# Designing a minibinder against an Antrihabitans CBS domain-containing protein

Target, a CBS domain-containing protein from Antrihabitans: MTDNRDDEIRSVPTVPTVAEVMTSRVVAVGPLATLHEALAAMLGAGVRHLPVVHDGRCVGLLYECDALWELYLRAESAGRAGVCARSPAPFIAPDASLDAAAQVLELAGADALIVGQGDRIAGILTTTDVVHAIARAGATPSK

Starting binder, 86 residues: SEEREEELLERFLEALEENGYRGPYAVNVIRIAGVTFFLVIADGERFNLTLAPDEDEEDEEDEVYFVRAFKGRRLIAEGIDVFPLR

Folding the sequences together gives this model.
């Protein structure tokens, strides 16, 4: 009499997907946001990178450092979030494995990925998020 | 306060000098939402110093800052009022 123990063994956890780890509550700005507004949004959300979104689509990733230096160098002549964002933003699909995300971060030399499909945002995944999740997943190497 | 923030800036400039970055330093300040950003150019390199005060501190007499320092995008120091550069 065989039992269904094989089903239980096959359910051993695998490397998490990006969607399981990402921050899904995304704070974003429009392309016409001033850099002062964008920086305030970053501070309020506790992030250093901000998706720039137009009509529900990510058009770039604005870096805190780029916004600060643009404001310093150009003052009232500073560009807006859309012009100052890096395009294209590095993307990863939400159903991608976390190790694929780690590879994209490393290859791009980036601190964060936009999680999405095409230009649409589902979340943000940072290097810290990836490291933390991998450490936790590695804590269950059991049978 | 601005006085405490300037003290922390001076410490950061000293740390830069100890790590081989020489003046003259170009320094600008941006303040947003109670957070102060010092933008520094030394030896043609761009640095940011971010000072976030602990406004939720139960002891409001103490001015404690969470500090981050960057060379470009790279975090080179982080901590409470301390700048051991990496």
């Amino acid at each position: 009499m065989t039992d269904n123990r094989d089903d239980e063994i096959r359910s051993v956890p695998t490397v998490p997907t990006v969607a399981e780890v990402m921050t899904s509550r995304v704070v974003a700005v429009g392309p016409l946001a001033t850099l002062h507004e964008a920086l305030a949004a970053m501070l309020g959300a506790g992030v250093r990178h901000l998706p720039v979104v137009h009509d529900g689509r990510c058009v770039g990733l604005l870096y805190e450092c780029d916004a600060l230096w643009e404001l310093y160098l150009r003052a009232e002549s500073a560009g807006r979030a859309g012009v100052c964002a890096r395009s294209p933003a590095p993307f990863i699909a939400p159903d991608a494995s976390l190790d694929a995300a780690a590879q994209v971060l490393e290859l791009a030399g980036a601190d964060a990925l936009i999680v999405g499909q095409g230009d649409r945002i589902a979340g943000i995944l940072t290097t810290t998020d990836v490291v933390h999740a991998i450490a936790r997943a590695g804590a269950t190497p059991s049978k | 306060s601005e006085e405490r923030e300037e003290e922390l800036l001076e410490r950061f400039l000293e740390a830069l000098e100890e790590n081989g970055y020489r003046g003259p330093y170009a320094v600008n300040v941006i303040r947003i939402a109670g957070v102060t950003f010092f933008l520094v150019i030394a030896d043609g390199e761009r640095f940011n110093l971010t000072l976030a005060p602990d406004e939720d501190e139960e002891d409001e007499e103490d001015e404690v800052y969470f500090v981050r320092a960057f060379k470009g995008r790279r975090l080179i120091a982080e901590g409470i009022d301390v700048f051991p550069l990496r």

The site is mostly helical. It includes a largely nonpolar patch formed by the target's H36, L39, A40, L43, L68 and L71, with the aromatic W69 and Y72 alongside. Target Y63, C65 and the loop residues R48, R86, G109 and D111 extend it. The binder meets this surface with four strands and a loop.

All structures and binding outcomes here are computed, and however plausible, none has been measured. Each round makes one or more swaps in the current lead, the best design so far, and is compared with it.

## Round 1: N28→S

With N28→S, predicted binding is essentially unchanged. Binder position 28, on the first strand, lies against target Y72, and serine keeps that contact. The hydrogen bond from binder N48 to target W69 disappears at no evident cost. The two small polar residues seem interchangeable here, and the starting design remains the current lead.

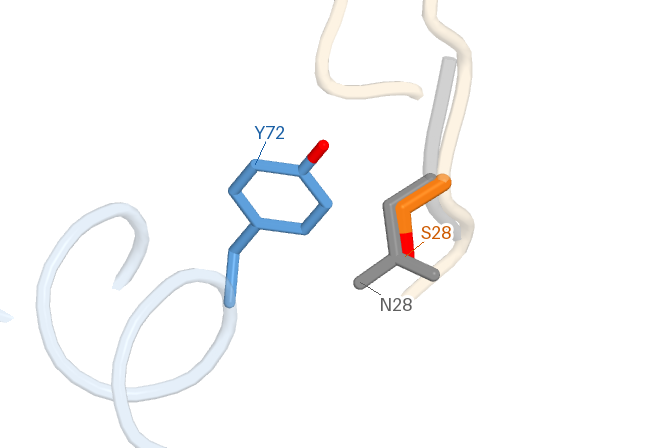
N28→S beside target Y72, with the old side chain in gray, the new one in orange and target residues in blue. These views use one predicted model apiece and draw its polar contacts as dashes; only those that persist from model to model count as bonds in the text.

## Round 2: I32→M/L39→N/N48→R

Predicted binding is much weaker after I32→M/L39→N/N48→R. In the current lead, binder I32 rests on target H36, L39, A40 and L43, binder L39 covers target L68, W69 and Y72, and binder N48 hydrogen-bonds to W69. The variant cannot be placed reliably on the target, so its contacts are unknown. A polar amide in the middle of a nonpolar surface is a plausible problem, but any of the swaps could contribute. None is kept.

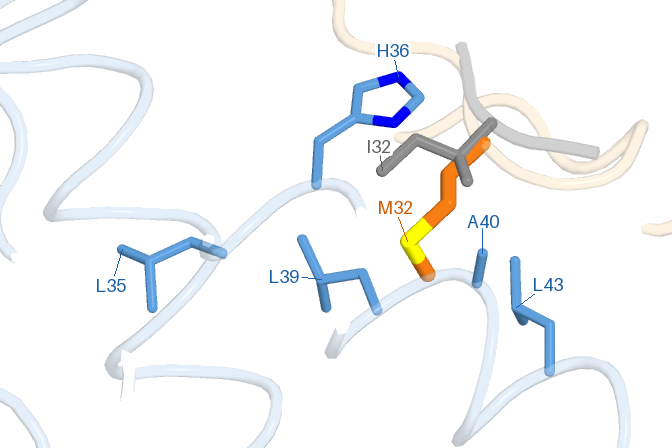
I32→M, with the variant overlaid on the earlier design's pose, near target L35, H36, L39, A40 and L43.

## Round 3: V35→M

V35→M sharply reduces predicted binding. On the binder's second strand, methionine touches target L43 just as valine does, but the neighbours suffer: binder I32 loses L43, and binder I30 loses target L71. A new contact between binder R73 and target R86 does not compensate. The longer side chain may crowd the patch and push the first strand out of place. Valine stays.

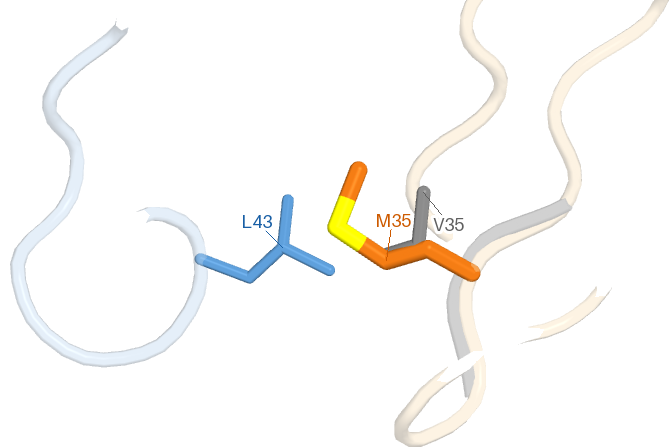
V35→M next to target L43.

## Round 4: I32→L/F37→I/R68→E

The combination I32→L/F37→I/R68→E gives far weaker predicted binding. On the binder's fourth strand, E68 replaces a like-charge pairing with a salt bridge to target R48, which should be favorable in itself. However, binder L32 no longer reaches target H36, and binder I37 keeps target L68 but loses L43. Binder V35 also loses L43, and the N48 hydrogen bond goes, while binder I41 gains target Y72.

Thinner coverage around L43 probably outweighs the better charge match, although the swaps cannot be judged separately. All three are dropped.

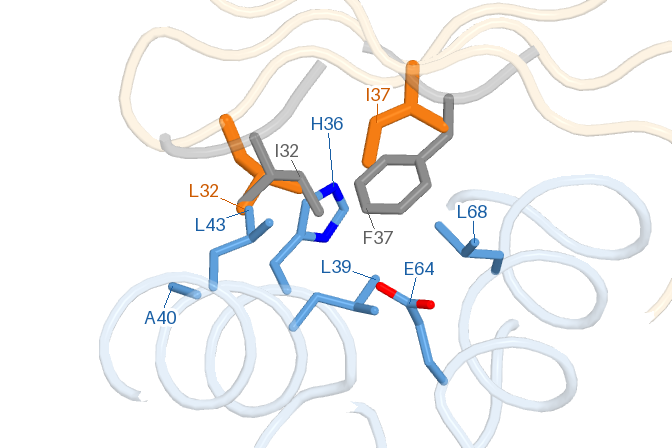
I32→L and F37→I among target H36, L39, A40, L43, E64 and L68.

## Round 5: L39→I

Predicted binding falls steeply with L39→I. The binder's leucine, on the second strand, spans target L68, W69 and Y72, whereas isoleucine reaches only the two aromatics. Binder I30 also loses L68, and binder N48 now touches L68 but gives up its hydrogen bond to W69. Binder I41 picks up Y72.

Isoleucine has the same volume as leucine but branches closer to the backbone, so this position appears to need a particular shape as well as hydrophobicity. Leucine is retained.

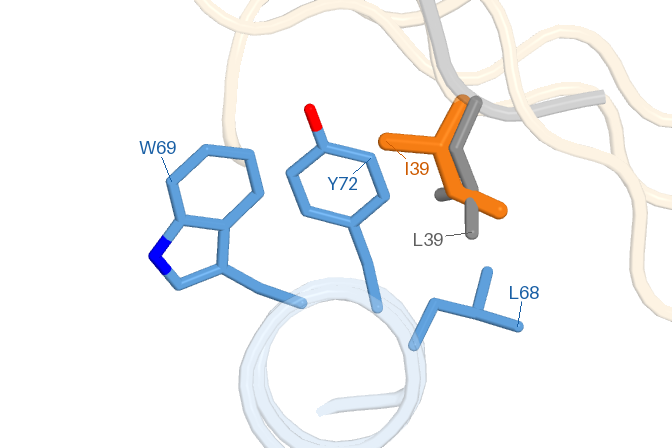
L39→I facing target L68, W69 and Y72.

## Round 6: R46→G

R46→G reduces predicted binding. Binder R46, on the third strand, lies against target W69, and glycine is left with only a glancing contact. Binder I41 gains target Y72, and the N48 hydrogen bond is lost. Arginine can lay both its aliphatic stem and its charged end on a tryptophan ring, and removing that cover may explain the loss. The swap is discarded.

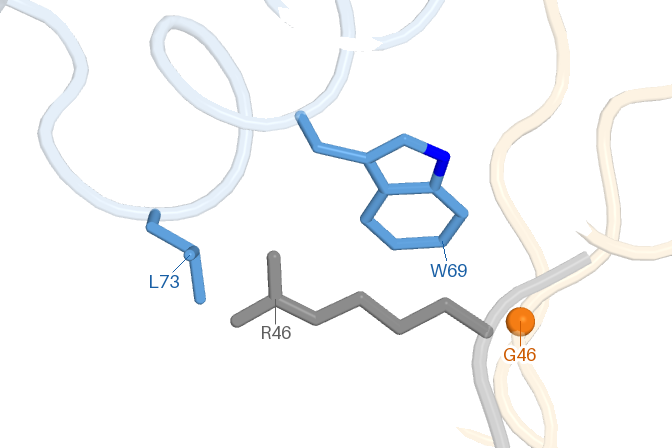
R46→G near target W69 and L73.

## Round 7: I30→M

Predicted binding is weaker with I30→M. Both residues reach from the binder's first strand to target L68 and L71. The variant even adds contacts, from binder A33 to target L43 and from binder R73 to target R86, so the contacts do not account for the result. Flexible methionine may cost more to fix in place, or suit the strand less well. The current lead keeps I30.

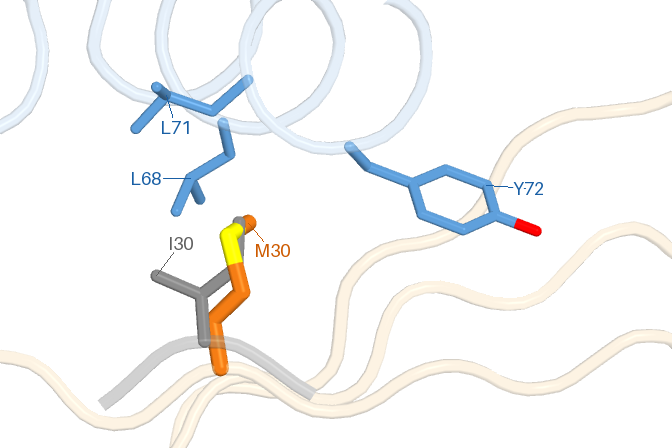
I30→M alongside target L68, L71 and Y72.

## Round 8: N28→H

N28→H improves predicted binding. The binder residue still sits against target Y72, and no contacts change elsewhere. The gain may lie in the quality of this contact, since a flat imidazole ring can meet tyrosine more broadly than asparagine or serine can. This variant becomes the current lead, and H28 is carried forward.

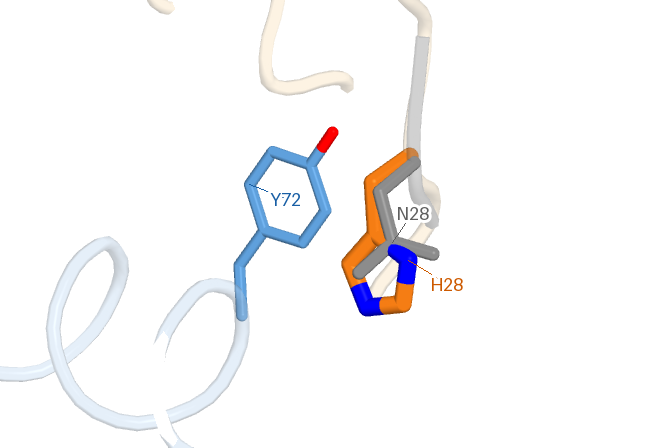
N28→H against target Y72.

## Round 9: R46→L

With R46→L, predicted binding is greatly reduced. The binder's leucine still contacts target W69. As with glycine, binder I41 gains target Y72 and the N48 hydrogen bond disappears, though round 1 suggests that this bond alone matters little. Nonpolar contact with W69 seems insufficient, which points to a role for arginine's charge or reach. The contacts do not show why leucine fares worse than glycine. R46 stays.

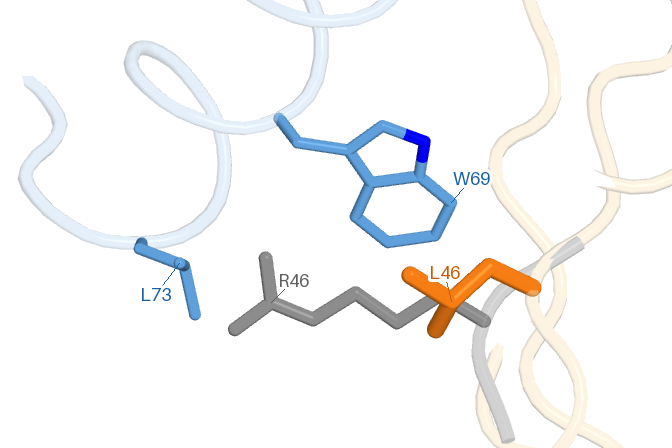
R46→L near target W69 and L73.

## Round 10: F70→I

F70→I leaves predicted binding about the same. Binder F70, on the fourth strand, rests on target R48, which isoleucine only grazes. Binder R68 moves into contact with R48, and binder R73 trades its salt bridge with target D111 for one with target D66. These adjustments may offset the missing ring, suggesting some give in this part of the interface. With no gain, the current lead keeps phenylalanine.

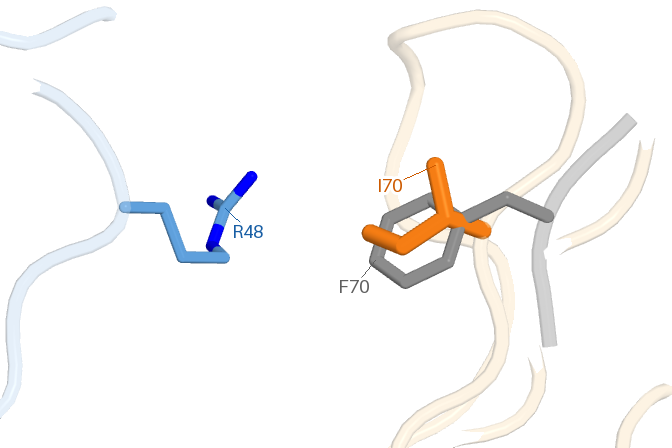
F70→I beside target R48.

## Round 11: N48→T/F66→I/I80→P

Predicted binding is stronger with N48→T/F66→I/I80→P. Binder T48, on the third strand, keeps the hydrogen bond to target W69 without asparagine's additional packing against the ring. Binder positions 66, on the fourth strand, and 80, in a loop, make no lasting target contact before or after.

Threonine and isoleucine suit strands, and proline can stiffen a loop, so the benefit may come from a better-ordered binder. No single swap can be credited. All three join H28 in the current lead.

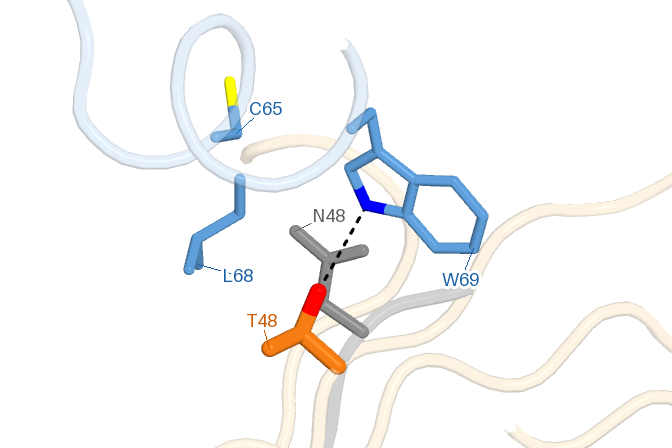
N48→T near target C65, L68 and W69.

## Round 12: I30→E/A33→D/F70→H

I30→E/A33→D/F70→H weakens predicted binding by a wide margin. Where binder I30 sits firmly on target L68 and L71, glutamate only brushes H36 and L68. In the binder's nearby loop, position 33 shifts from a faint contact with target L43 to one with A40. Binder H70 gains a hydrogen bond to target R48. Binder R73 loses its links to target D111 and the G109 backbone, pairing with D66 instead.

Placing acidic groups against a nonpolar patch is the likeliest cause, though the swaps are not tested separately. The current lead stands.

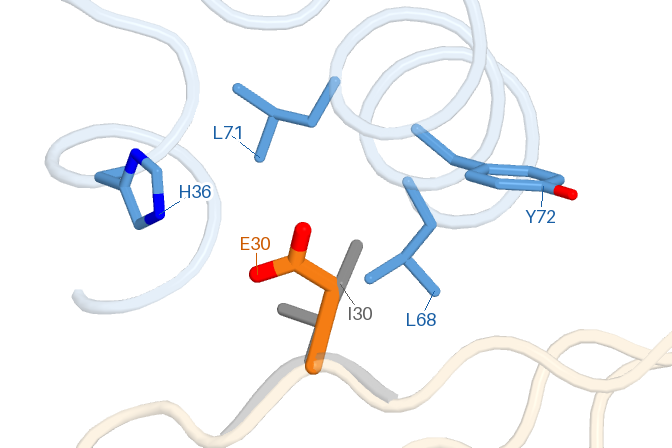
I30→E among target H36, L68, L71 and Y72.

## Round 13: R46→N

Much weaker predicted binding follows R46→N. The binder's asparagine still touches target W69 and nothing changes elsewhere, so the contacts leave the drop unexplained. Glycine, leucine and asparagine all lack arginine's length and positive charge, which is consistent with a cation–π interaction on W69 but does not prove one. Arginine is kept.

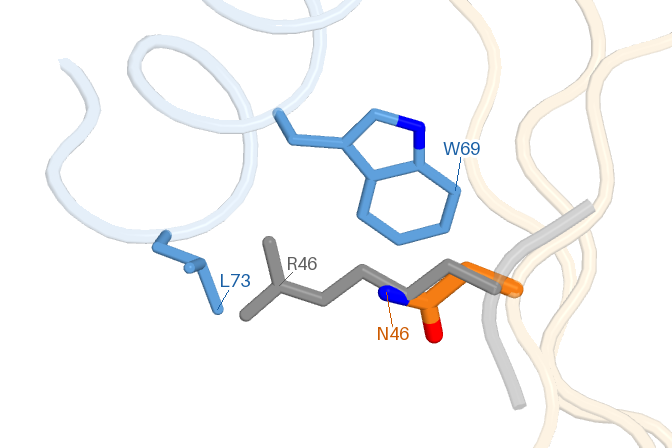
R46→N near target W69 and L73.

## Round 14: H28→S

Predicted binding is reduced by H28→S. Serine at this binder position still touches target Y72, but presumably over less of the ring. This agrees with the earlier rounds, in which serine matches asparagine and histidine surpasses it. H28 remains in the current lead.

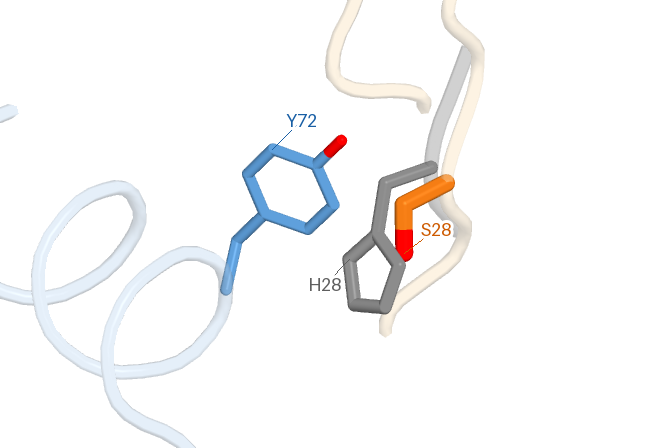
H28→S against target Y72.

## Round 15: L39→K/V40→N/D56→N

After L39→K/V40→N/D56→N, predicted binding is far weaker. In the current lead, binder L39 covers target L68, W69 and Y72, binder V40 just grazes W69, and binder D56, in a loop, has no persistent target contact. No dependable bound arrangement emerges for the variant. As in round 2, a polar residue replaces the central leucine, making that swap the main suspect, although N40 might also unsettle the second strand. None of the three is adopted.

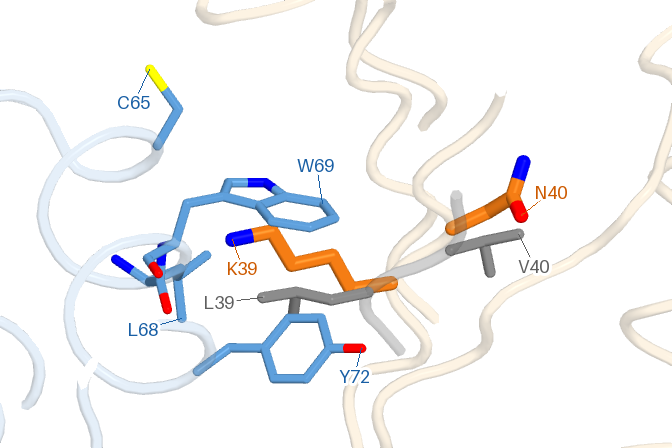
L39→K and V40→N, with the variant overlaid on the earlier design's pose, near target C65, L68, W69 and Y72.

## Round 16: H28→V

H28→V causes a large reduction in predicted binding. The binder's valine still contacts target Y72, and the only loss elsewhere is the packing of binder R73 against target D111. These contacts hardly explain so large an effect. Since valine fares worse than serine, hydrophobicity alone is apparently no help, and its branched shape may sit poorly against the ring. Histidine is retained.

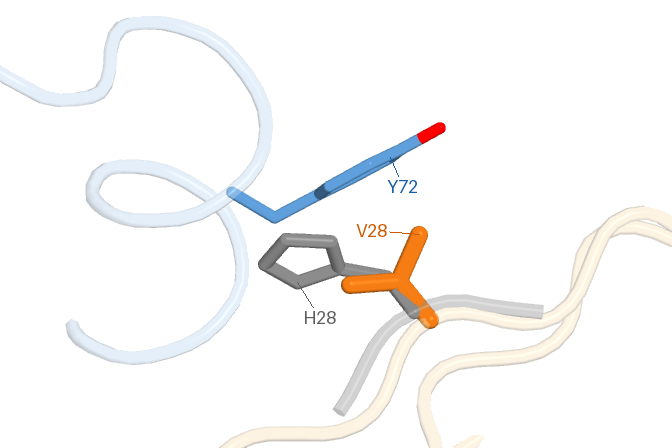
H28→V against target Y72.

## The best design

The best design is the current lead from round 11, carrying N28→H/N48→T/F66→I/I80→P. Its predicted binding is much stronger than that of the starting design, and its interface is modelled with confidence.

Final binder: SEEREEELLERFLEALEENGYRGPYAVHVIRIAGVTFFLVIADGERFTLTLAPDEDEEDEEDEVYIVRAFKGRRLIAEGPDVFPLR

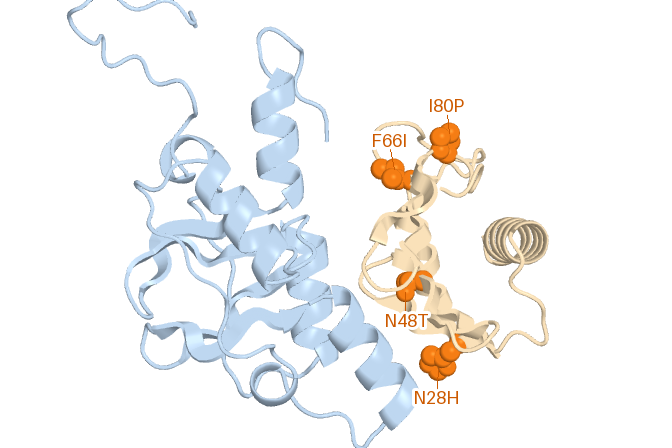
The whole final complex, with the target in pale blue, the binder in pale orange and side chains that differ from the start as orange spheres.

## What this target wants from a binder

The predictions favor a closely fitted nonpolar face on the binder's first two strands. Binder I30 covers target L68 and L71, while binder I32, V35 and F37 surround target L43. Binder L39 spans target L68, W69 and Y72. Shape matters: methionine at 30 or 35 and isoleucine at 39 each reduce predicted binding.

Around the target's aromatics, the predictions favor histidine at binder position 28 against Y72 and arginine at 46 against W69. Binder I41 also covers W69, and a small polar residue at 48 hydrogen-bonds to it, with threonine favored as part of a set with I66 and P80. Binder position 70 tolerates isoleucine as well as phenylalanine. Binder R73, never swapped, links to target D111 and the G109 backbone.

The changes the predictions argue against are replacing binder R46 or H28, reshaping the nonpolar side chains and, on the evidence of combined swaps, putting polar or charged groups at 30 or 39. In the variants that gain a salt bridge or hydrogen bond to target R48, that gain does not rescue predicted binding when nonpolar coverage is lost.